The target is a DUF732 domain-containing protein from Actinomycetes, possibly a single domain of it.

Target sequence: MLKFSAAFAGLALAATCFSPSAFAGESEYLARLDKAQVSHMSARDALSWGYLVCDKLRAGDSVPEVLTVLEDAGGFRRRHAGVIIGAAAYELCPDQYQNVMDWAHEQTHL

The binder is a nanobody, starting from: QVQLQESGGGLVQPGGSLRLSCAASGTIRSIDVMGWYRQAPGKERELVASIINVGSTKYAESVEGRFTISRDNVKNTLYLQMNSLKPEDTAMYYCRDFWYNSWGQGTQVTVSS

Modelled complex:
Amino acid sequence: MLKFSAAFAGLALAATCFSPSAFAGESEYLARLDKAQVSHMSARDALSWGYLVCDKLRAGDSVPEVLTVLEDAGGFRRRHAGVIIGAAAYELCPDQYQNVMDWAHEQTHL
Amino acid sequence: QVQLQESGGGLVQPGGSLRLSCAASGTIRSIDVMGWYRQAPGKERELVASIINVGSTKYAESVEGRFTISRDNVKNTLYLQMNSLKPEDTAMYYCRDFWYNSWGQGTQVTVSS
Repeated sequence: MLKFSAAFAGLALAATCFSPSAFAGESEYLARLDKAQVSHMSARDALSWGYLVCDKLRAGDSVPEVLTVLEDAGGFRRRHAGVIIGAAAYELCPDQYQNVMDWAHEQTHL
Repeated sequence: QVQLQESGGGLVQPGGSLRLSCAASGTIRSIDVMGWYRQAPGKERELVASIINVGSTKYAESVEGRFTISRDNVKNTLYLQMNSLKPEDTAMYYCRDFWYNSWGQGTQVTVSS
């Protein structure tokens, strides 16, 4: 038996060395994209797109303007661009979620 | 606000290479998307390549494998390396910042037939 098991028990506290990335928003955002089969890209790139969405919405850009950026510059099909916006607003920038939902509601005339 | 200035265009023979530069000044963002567009006479402006930060890139089908977009965050400069140039690549090339929706004035690329 190796006497280093105590050191590994300390490393097994890896669950404690990660304060939850405060609300698990990043991992849940990535999970939503994966579930919807949004394009094969690295987690880093997926998060960069999500934070770009958040920053543009916070700056007052409309949802259609953000959709256009994702479609044109990112090459995302419209459905996937919508998934990115919804997932980012819900998981990364919840302060913007109502803005996105208000826009979506206006499109349905309900 | 951001100001964009393109350079590096010119006249080149088919099969040749050019490197376009786009110097960005003003308020520079750490998370941003930039791209190169081109417009041939009588045609609509089309996206050639785009990059998010210094990461993932996207290319128009007509230039994939021949053109490479890159960004230098230290110099705040966007590049387009254009290899194996064809007469069809003749156009005015524009740099765009997607955050500010800002455009440069363009640089002409002419590929002689």

Numbering is sequential along each chain, not by an antibody scheme. The target site is mostly helical, including Asp45, Ser48, Trp49, Tyr51, Leu52, Asp55, Lys56 and Ala59 in one stretch and Val69, Asp72, Ala73 and Gly74 in another, with loop residues such as Gly75 alongside. Every structure and outcome here is computed, and however believable, none has been measured.

## Candidate 1: position 98

F98K replaces the binder's CDR3 Phe98, which rests against the target's Ala73. Would you keep this variant or drop it?

Result: Drop it; predicted binding suffers. No reliable pose emerges, but a charged lysine probably suits this nonpolar spot poorly.

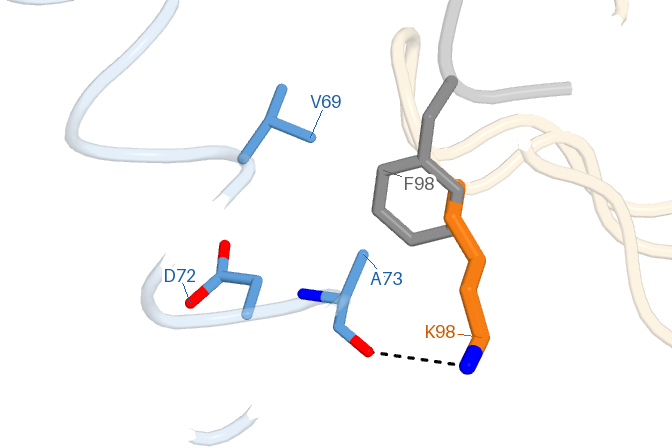
F98K near the target's Val69, Asp72 and Ala73, with the old side chain gray, the new one orange and target residues blue. These views use one predicted model apiece and draw its polar contacts as dashes; the text follows the consensus of the predictions, so the two can differ.

## Candidate 2: positions 58 and 99

The binder's Lys58 (CDR2) lies against the target's Gly74 and Gly75, and Trp99 (CDR3) against Asp55, Lys56 and Ala59. Do K58R and W99L together compromise binding?

Result: No, they are a predicted improvement, and both carry forward. Arg58 keeps the glycine contacts and Leu99 meets Leu52 and Asp55, while the binder's Ser56 loses some contact with Asp45. Leucine may fit the helix better, though neither mutation can be credited alone.

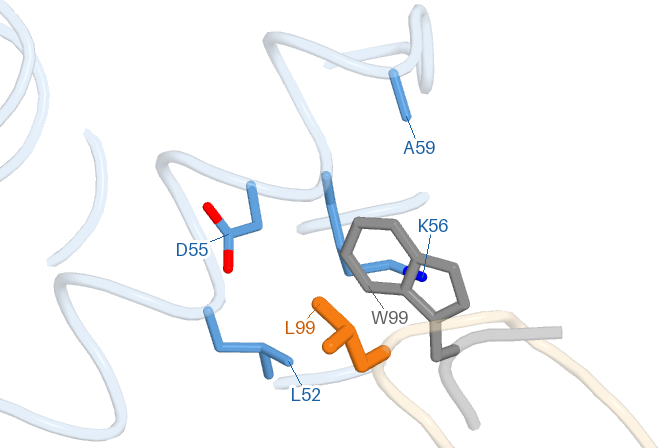
W99L with the target's Leu52, Asp55, Lys56 and Ala59.

## Candidate 3: position 96

The binder's CDR3 Arg96 has no lasting target contact in this model. Does R96Q improve, impair or maintain binding?

Result: It is predicted to impair binding, so arginine stays. Gln96 makes no steady contact either, leaving the loss unexplained by contacts.

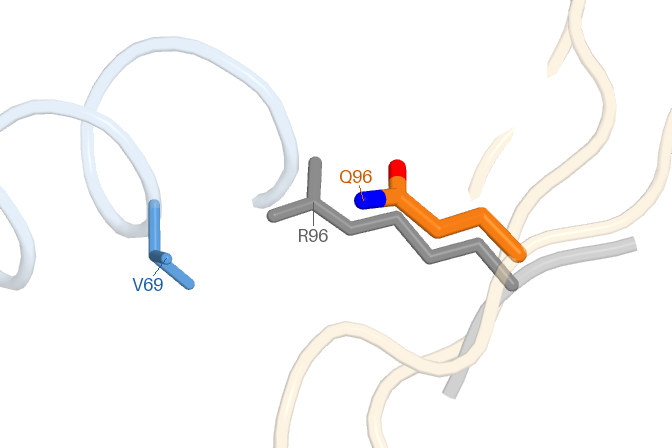
R96Q near the target's Val69.

## Candidate 4: position 101

The binder's CDR3 Asn101 only grazes the target's Lys56. With N101L present, would this be a poorer binder?

Result: Yes, a poorer one by prediction, and Asn101 stays. Leucine also just brushes Lys56, so the contacts offer no reason.

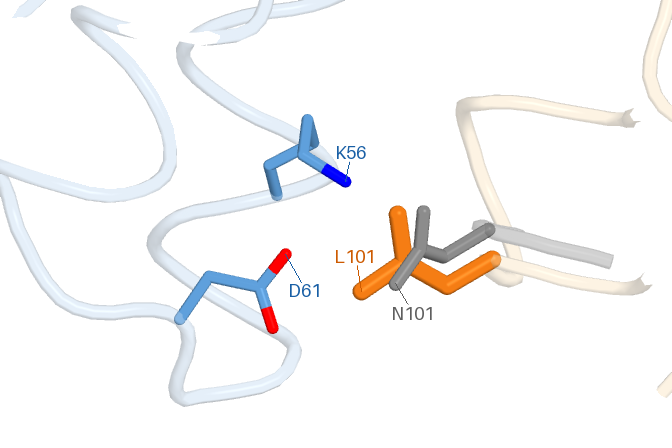
N101L with the target's Lys56 and Asp61.

## Candidate 5: positions 98 and 99

The binder's Phe98 now touches the target's Val69 and Ala73 and hydrogen-bonds through its backbone to Lys56, while Leu99 meets Leu52 and Asp55. In your opinion, do F98I and L99W push affinity up or down?

Result: Down, as computed, and both are discarded. Ile98 keeps the packing but lacks the hydrogen bond. Trp99 adds Lys56 and Ala59, and the binder's Ser56 settles against Asp45 again. The loop may sit less well despite the added contacts, through either mutation.

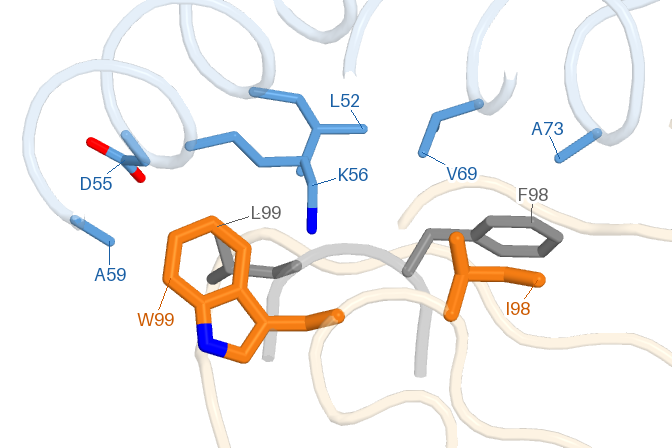
F98I and L99W with the target's Leu52, Asp55, Lys56, Ala59, Val69 and Ala73.

## Candidate 6: positions 52 and 58

In the binder's CDR2, Ile52 nestles against the target's Ser48 and Trp49, and Arg58 against Gly74 and Gly75. What do I52Y and R58F do to binding?

Result: They severely impair predicted binding, and neither is kept. The model cannot place this variant with confidence. One or both rings may be too bulky here.

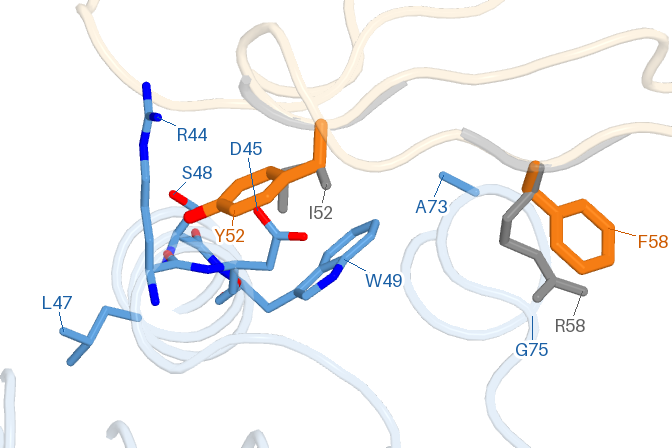
I52Y and R58F, laid onto the earlier design's pose, near the target's Ser48, Trp49, Ala73 and Gly75.

## Candidate 7: positions 29 and 30

In the binder's CDR1, Arg29 forms a salt bridge with the target's Asp55, while Ser30 has no stable contact. Would you keep or drop R29S with S30R?

Result: Keep the pair; predicted binding improves. Ser29 hardly reaches Asp55 and Arg30 has no steady partner in this model, so the contacts do not explain the gain.

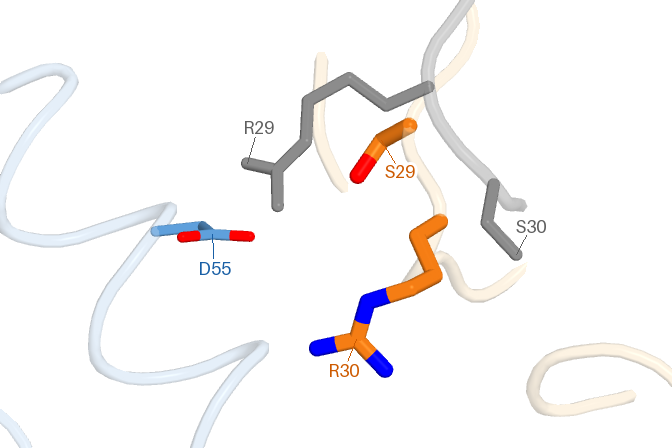
R29S and S30R near the target's Asp55.

## Candidate 8: position 99

The binder's Leu99 touches the target's Leu52 and Asp55, with a backbone hydrogen bond to Lys56. Does L99F compromise binding relative to the best design so far?

Result: No, it improves modelled binding and carries forward. Phe99 retains those contacts and also leans on Lys56, probably covering the helix more fully. That appears to outweigh the binder's Ile31 leaving Tyr51 and Val33 leaving Leu52.

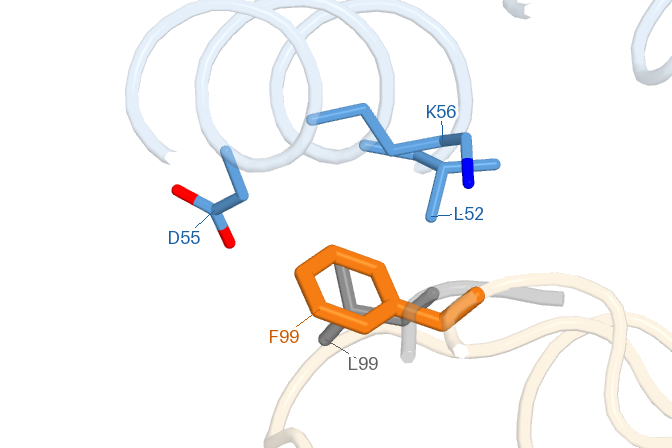
L99F with the target's Leu52, Asp55 and Lys56.

## Candidate 9: position 32

The binder's CDR1 Asp32 only skims the target's Leu52. By your estimate, does D32N improve, impair or maintain binding?

Result: It improves predicted binding and is kept. Asn32 has no steady contact itself, but the binder's Arg30 and Ile31 gain Tyr51 and Val33 regains Leu52, while Phe99 loses Leu52. Removing a negative charge may let CDR1 settle closer to a helix bearing Asp55.

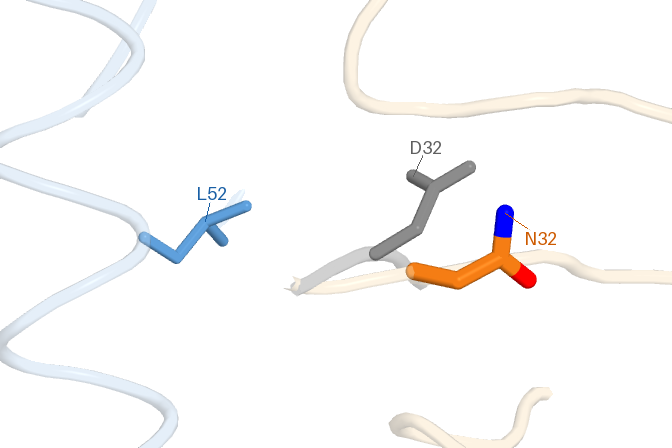
D32N near the target's Leu52.

## Candidate 10: position 31

The binder's CDR1 Ile31 fits against the target's Ser48, Tyr51 and Leu52. Suppose I31F were present: would the binder be poorer?

Result: Yes, it is expected to be poorer, so Ile31 stays. Phe31 misses Ser48, and the binder's Arg30 loses Tyr51, although Val33 gains Ala73. The larger ring probably displaces the loop.

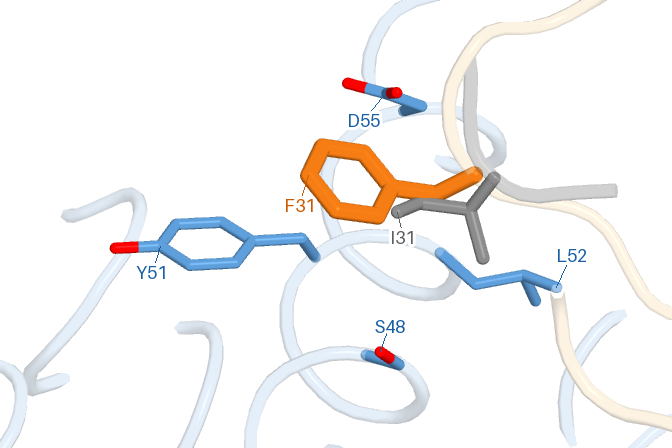
I31F with the target's Ser48, Tyr51, Leu52 and Asp55.

## Candidate 11: position 50

The binder's CDR2 Ser50 touches the target's Ala73 and hydrogen-bonds to its backbone. Which way do you think S50A moves affinity?

Result: Neither way, it seems from the prediction, and Ser50 is retained. Alanine keeps the packing without the hydrogen bond, suggesting that the bond adds little.

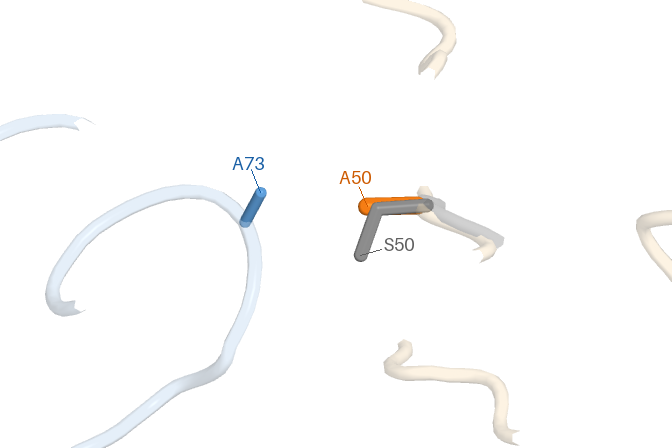
S50A beside the target's Ala73.

## Candidate 12: positions 53 and 56

In the binder's CDR2, Asn53 hydrogen-bonds to the target's Ser48, and Ser56 to Asp45. How do N53V and S56L affect binding?

Result: They impair computed binding and are dropped. Val53 has no regular contact, and Leu56 merely rests on Asp45. The binder's Val54 gains Arg44, Asp45 and Ser48, while Arg30 loses Tyr51. Nonpolar packing seems a poor substitute for hydrogen bonds here, though the mutations are not separated.

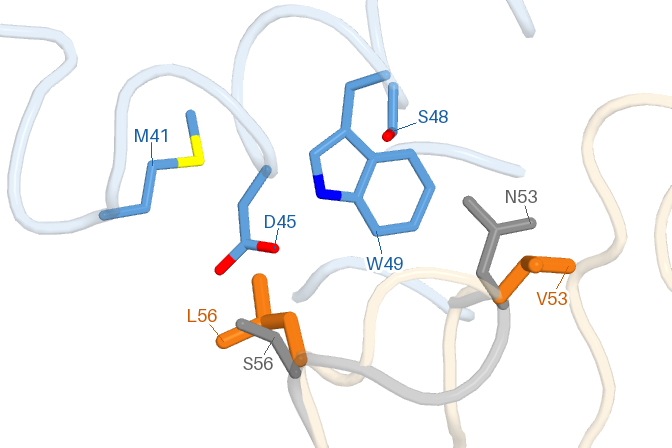
N53V and S56L with the target's Asp45, Ser48 and Trp49.

## Candidate 13: position 58

The binder's Arg58 lies along the target's Gly74 and Gly75 and now hydrogen-bonds to the backbone of Asp72. Would you keep R58G or drop it?

Result: Either way; predicted binding is about the same, and Arg58 remains. Glycine gives up all these contacts, which suggests they contribute little overall.

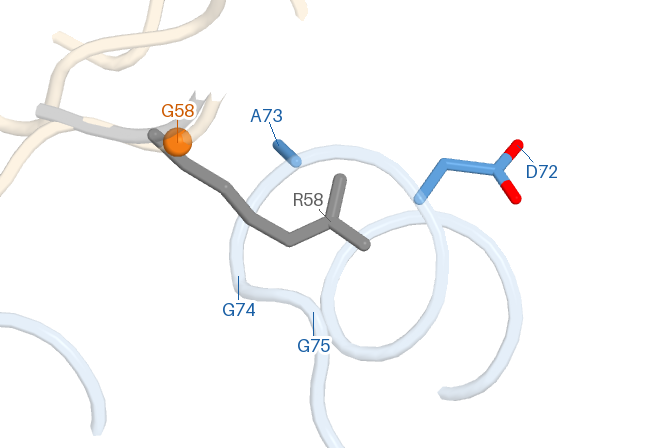
R58G near the target's Asp72, Ala73, Gly74 and Gly75.

## Candidate 14: position 31

I31T puts threonine where the binder's Ile31 meets the target's Ser48, Tyr51 and Leu52. Does it compromise binding?

Result: Yes, according to the prediction, and it is not kept. Thr31 reaches only Leu52. Its polar hydroxyl probably suits this largely hydrophobic patch poorly.

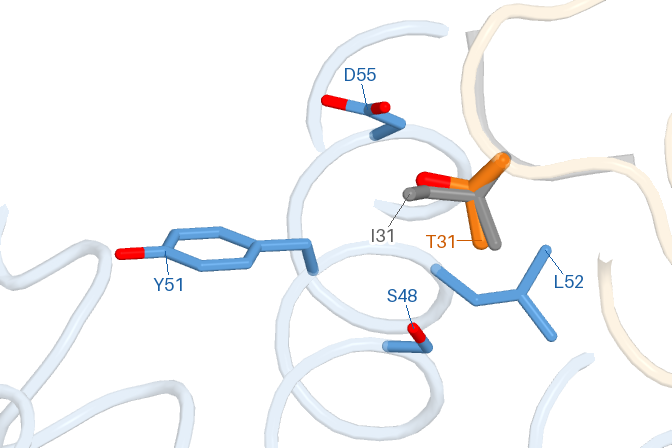
I31T with the target's Ser48, Tyr51, Leu52 and Asp55.

## Candidate 15: position 31

I31V shortens the same binder side chain, which touches the target's Ser48, Tyr51 and Leu52. Does it improve, impair or maintain binding?

Result: It roughly maintains predicted binding, and Ile31 stays. Valine preserves all these contacts. Since it resembles threonine in shape, the position seems to need nonpolar character as well as modest size.

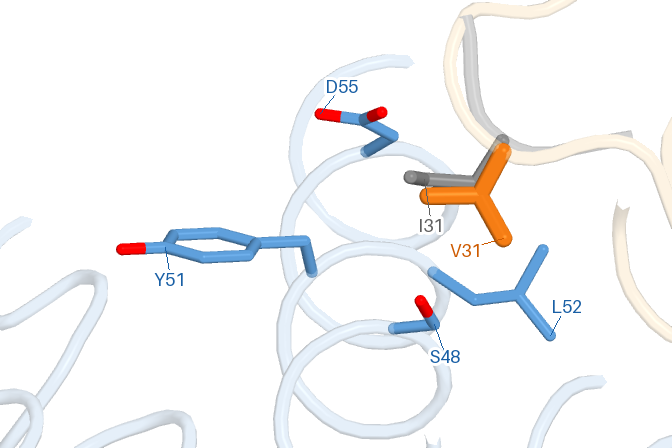
I31V with the target's Ser48, Tyr51, Leu52 and Asp55.

## Candidate 16: position 30

In the best design so far, the binder's Arg30 lies against the target's Tyr51 and forms a salt bridge with Asp55. Would R30G make a poorer binder?

Result: Yes, a far poorer one as modelled, so arginine stays. Gly30 holds neither partner, and the binder's Ile31 and Asn53 both lose Ser48. Losing the charge pair and loosening the backbone may unsettle the neighbouring interface.

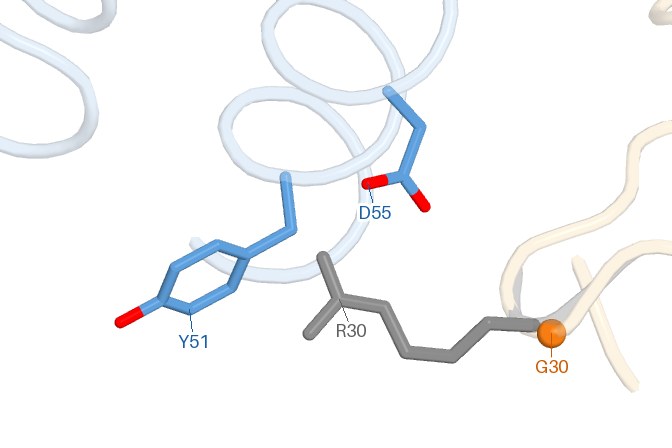
R30G near the target's Tyr51 and Asp55.

## Candidate 17: position 50

The binder's Ser50 sits against the target's Ala73, hydrogen-bonded to its backbone. Would you say S50Y sends affinity up or down?

Result: Sharply down in the prediction, and it is discarded. No dependable pose is found. Because alanine is tolerated, crowding is a likelier cause than the loss of serine's hydrogen bond.

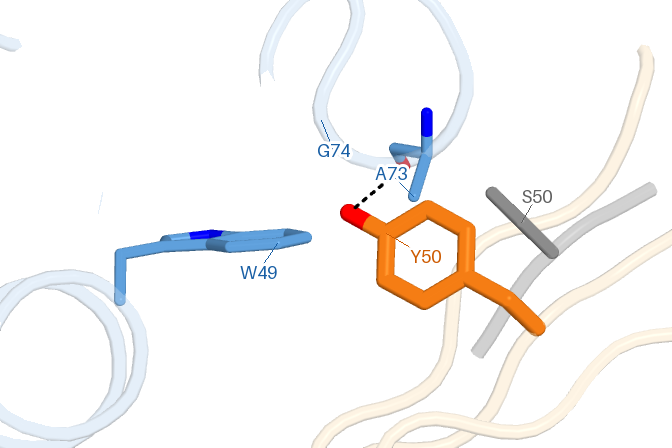
S50Y with the target's Trp49, Ala73 and Gly74.

## Candidate 18: position 99

The binder's Phe99 covers the target's Asp55 and Lys56, with a backbone hydrogen bond to Lys56. Can you explain what F99E does to binding?

Result: It greatly impairs predicted binding, so Phe99 stays. Glu99 keeps only the backbone bond and forms no salt bridge with Lys56. Lost packing and repulsion from Asp55 are plausible causes.

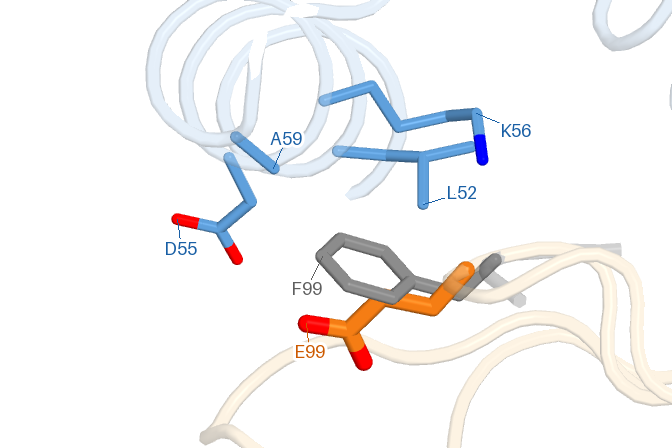
F99E with the target's Leu52, Asp55, Lys56 and Ala59.

## Candidate 19: positions 30 and 99

The binder's Arg30 engages the target's Tyr51 and Asp55, and Phe99 engages Asp55 and Lys56. Would you keep or drop R30L with F99W?

Result: Drop them; predicted binding suffers badly, and the pose is uncertain. Leucine cannot form the salt bridge and tryptophan may fit less well, but their shares of the loss are unknown.

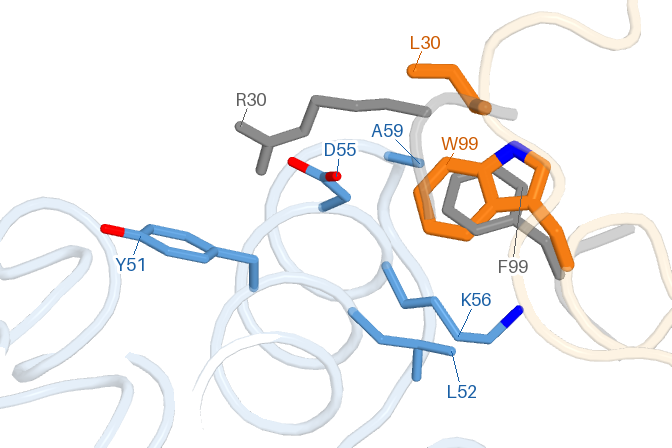
R30L and F99W with the target's Tyr51, Leu52, Asp55, Lys56 and Ala59.

## The overall best design

Candidate 9 is the overall best, carrying R29S, S30R, D32N, K58R and W99F relative to the start. It is predicted to bind far better than the starting design, with a confidently modelled interface.

Final sequence: QVQLQESGGGLVQPGGSLRLSCAASGTISRINVMGWYRQAPGKERELVASIINVGSTRYAESVEGRFTISRDNVKNTLYLQMNSLKPEDTAMYYCRDFFYNSWGQGTQVTVSS

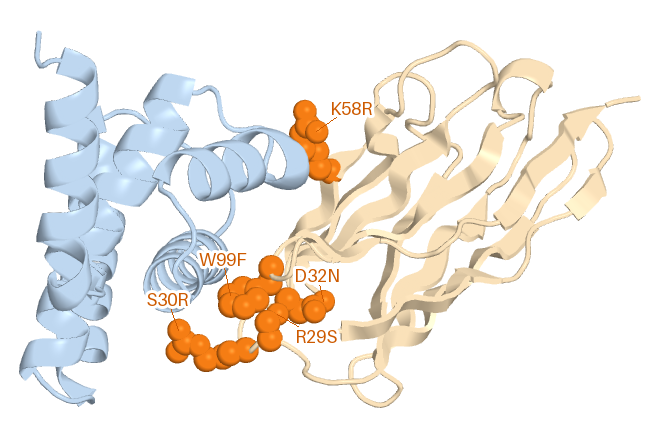
The whole final complex, with the target pale blue, the binder pale orange and side chains that differ from the start as orange spheres.

## What this target wants

In the binder's CDR1, the predictions favor arginine at 30, pairing with the target's Asp55 and lying on Tyr51. They favor isoleucine or valine at 31, against Ser48, Tyr51 and Leu52, and asparagine over aspartate at 32. The binder's Val33, never varied, rests on Trp49 and Leu52.

In CDR2, they favor a small residue at 50, either serine or alanine, facing the target's Ala73. The binder's Ile52 against Trp49 and the hydrogen bonds from Asn53 to Ser48 and Ser56 to Asp45 appear worth preserving, though these positions change only in paired mutations. Position 58 does about as well with glycine as with arginine.

In CDR3, they favor phenylalanine at 98, over the target's Val69 and Ala73, and at 99, over Asp55 and Lys56. They also favor keeping the binder's Asn101 and Arg96, the latter forming a salt bridge with Asp72 in the final model.

The predictions argue against removing the arginine at binder position 30, placing phenylalanine or threonine at 31, crowding 50 with a large ring, and introducing lysine at 98 or glutamate at 99.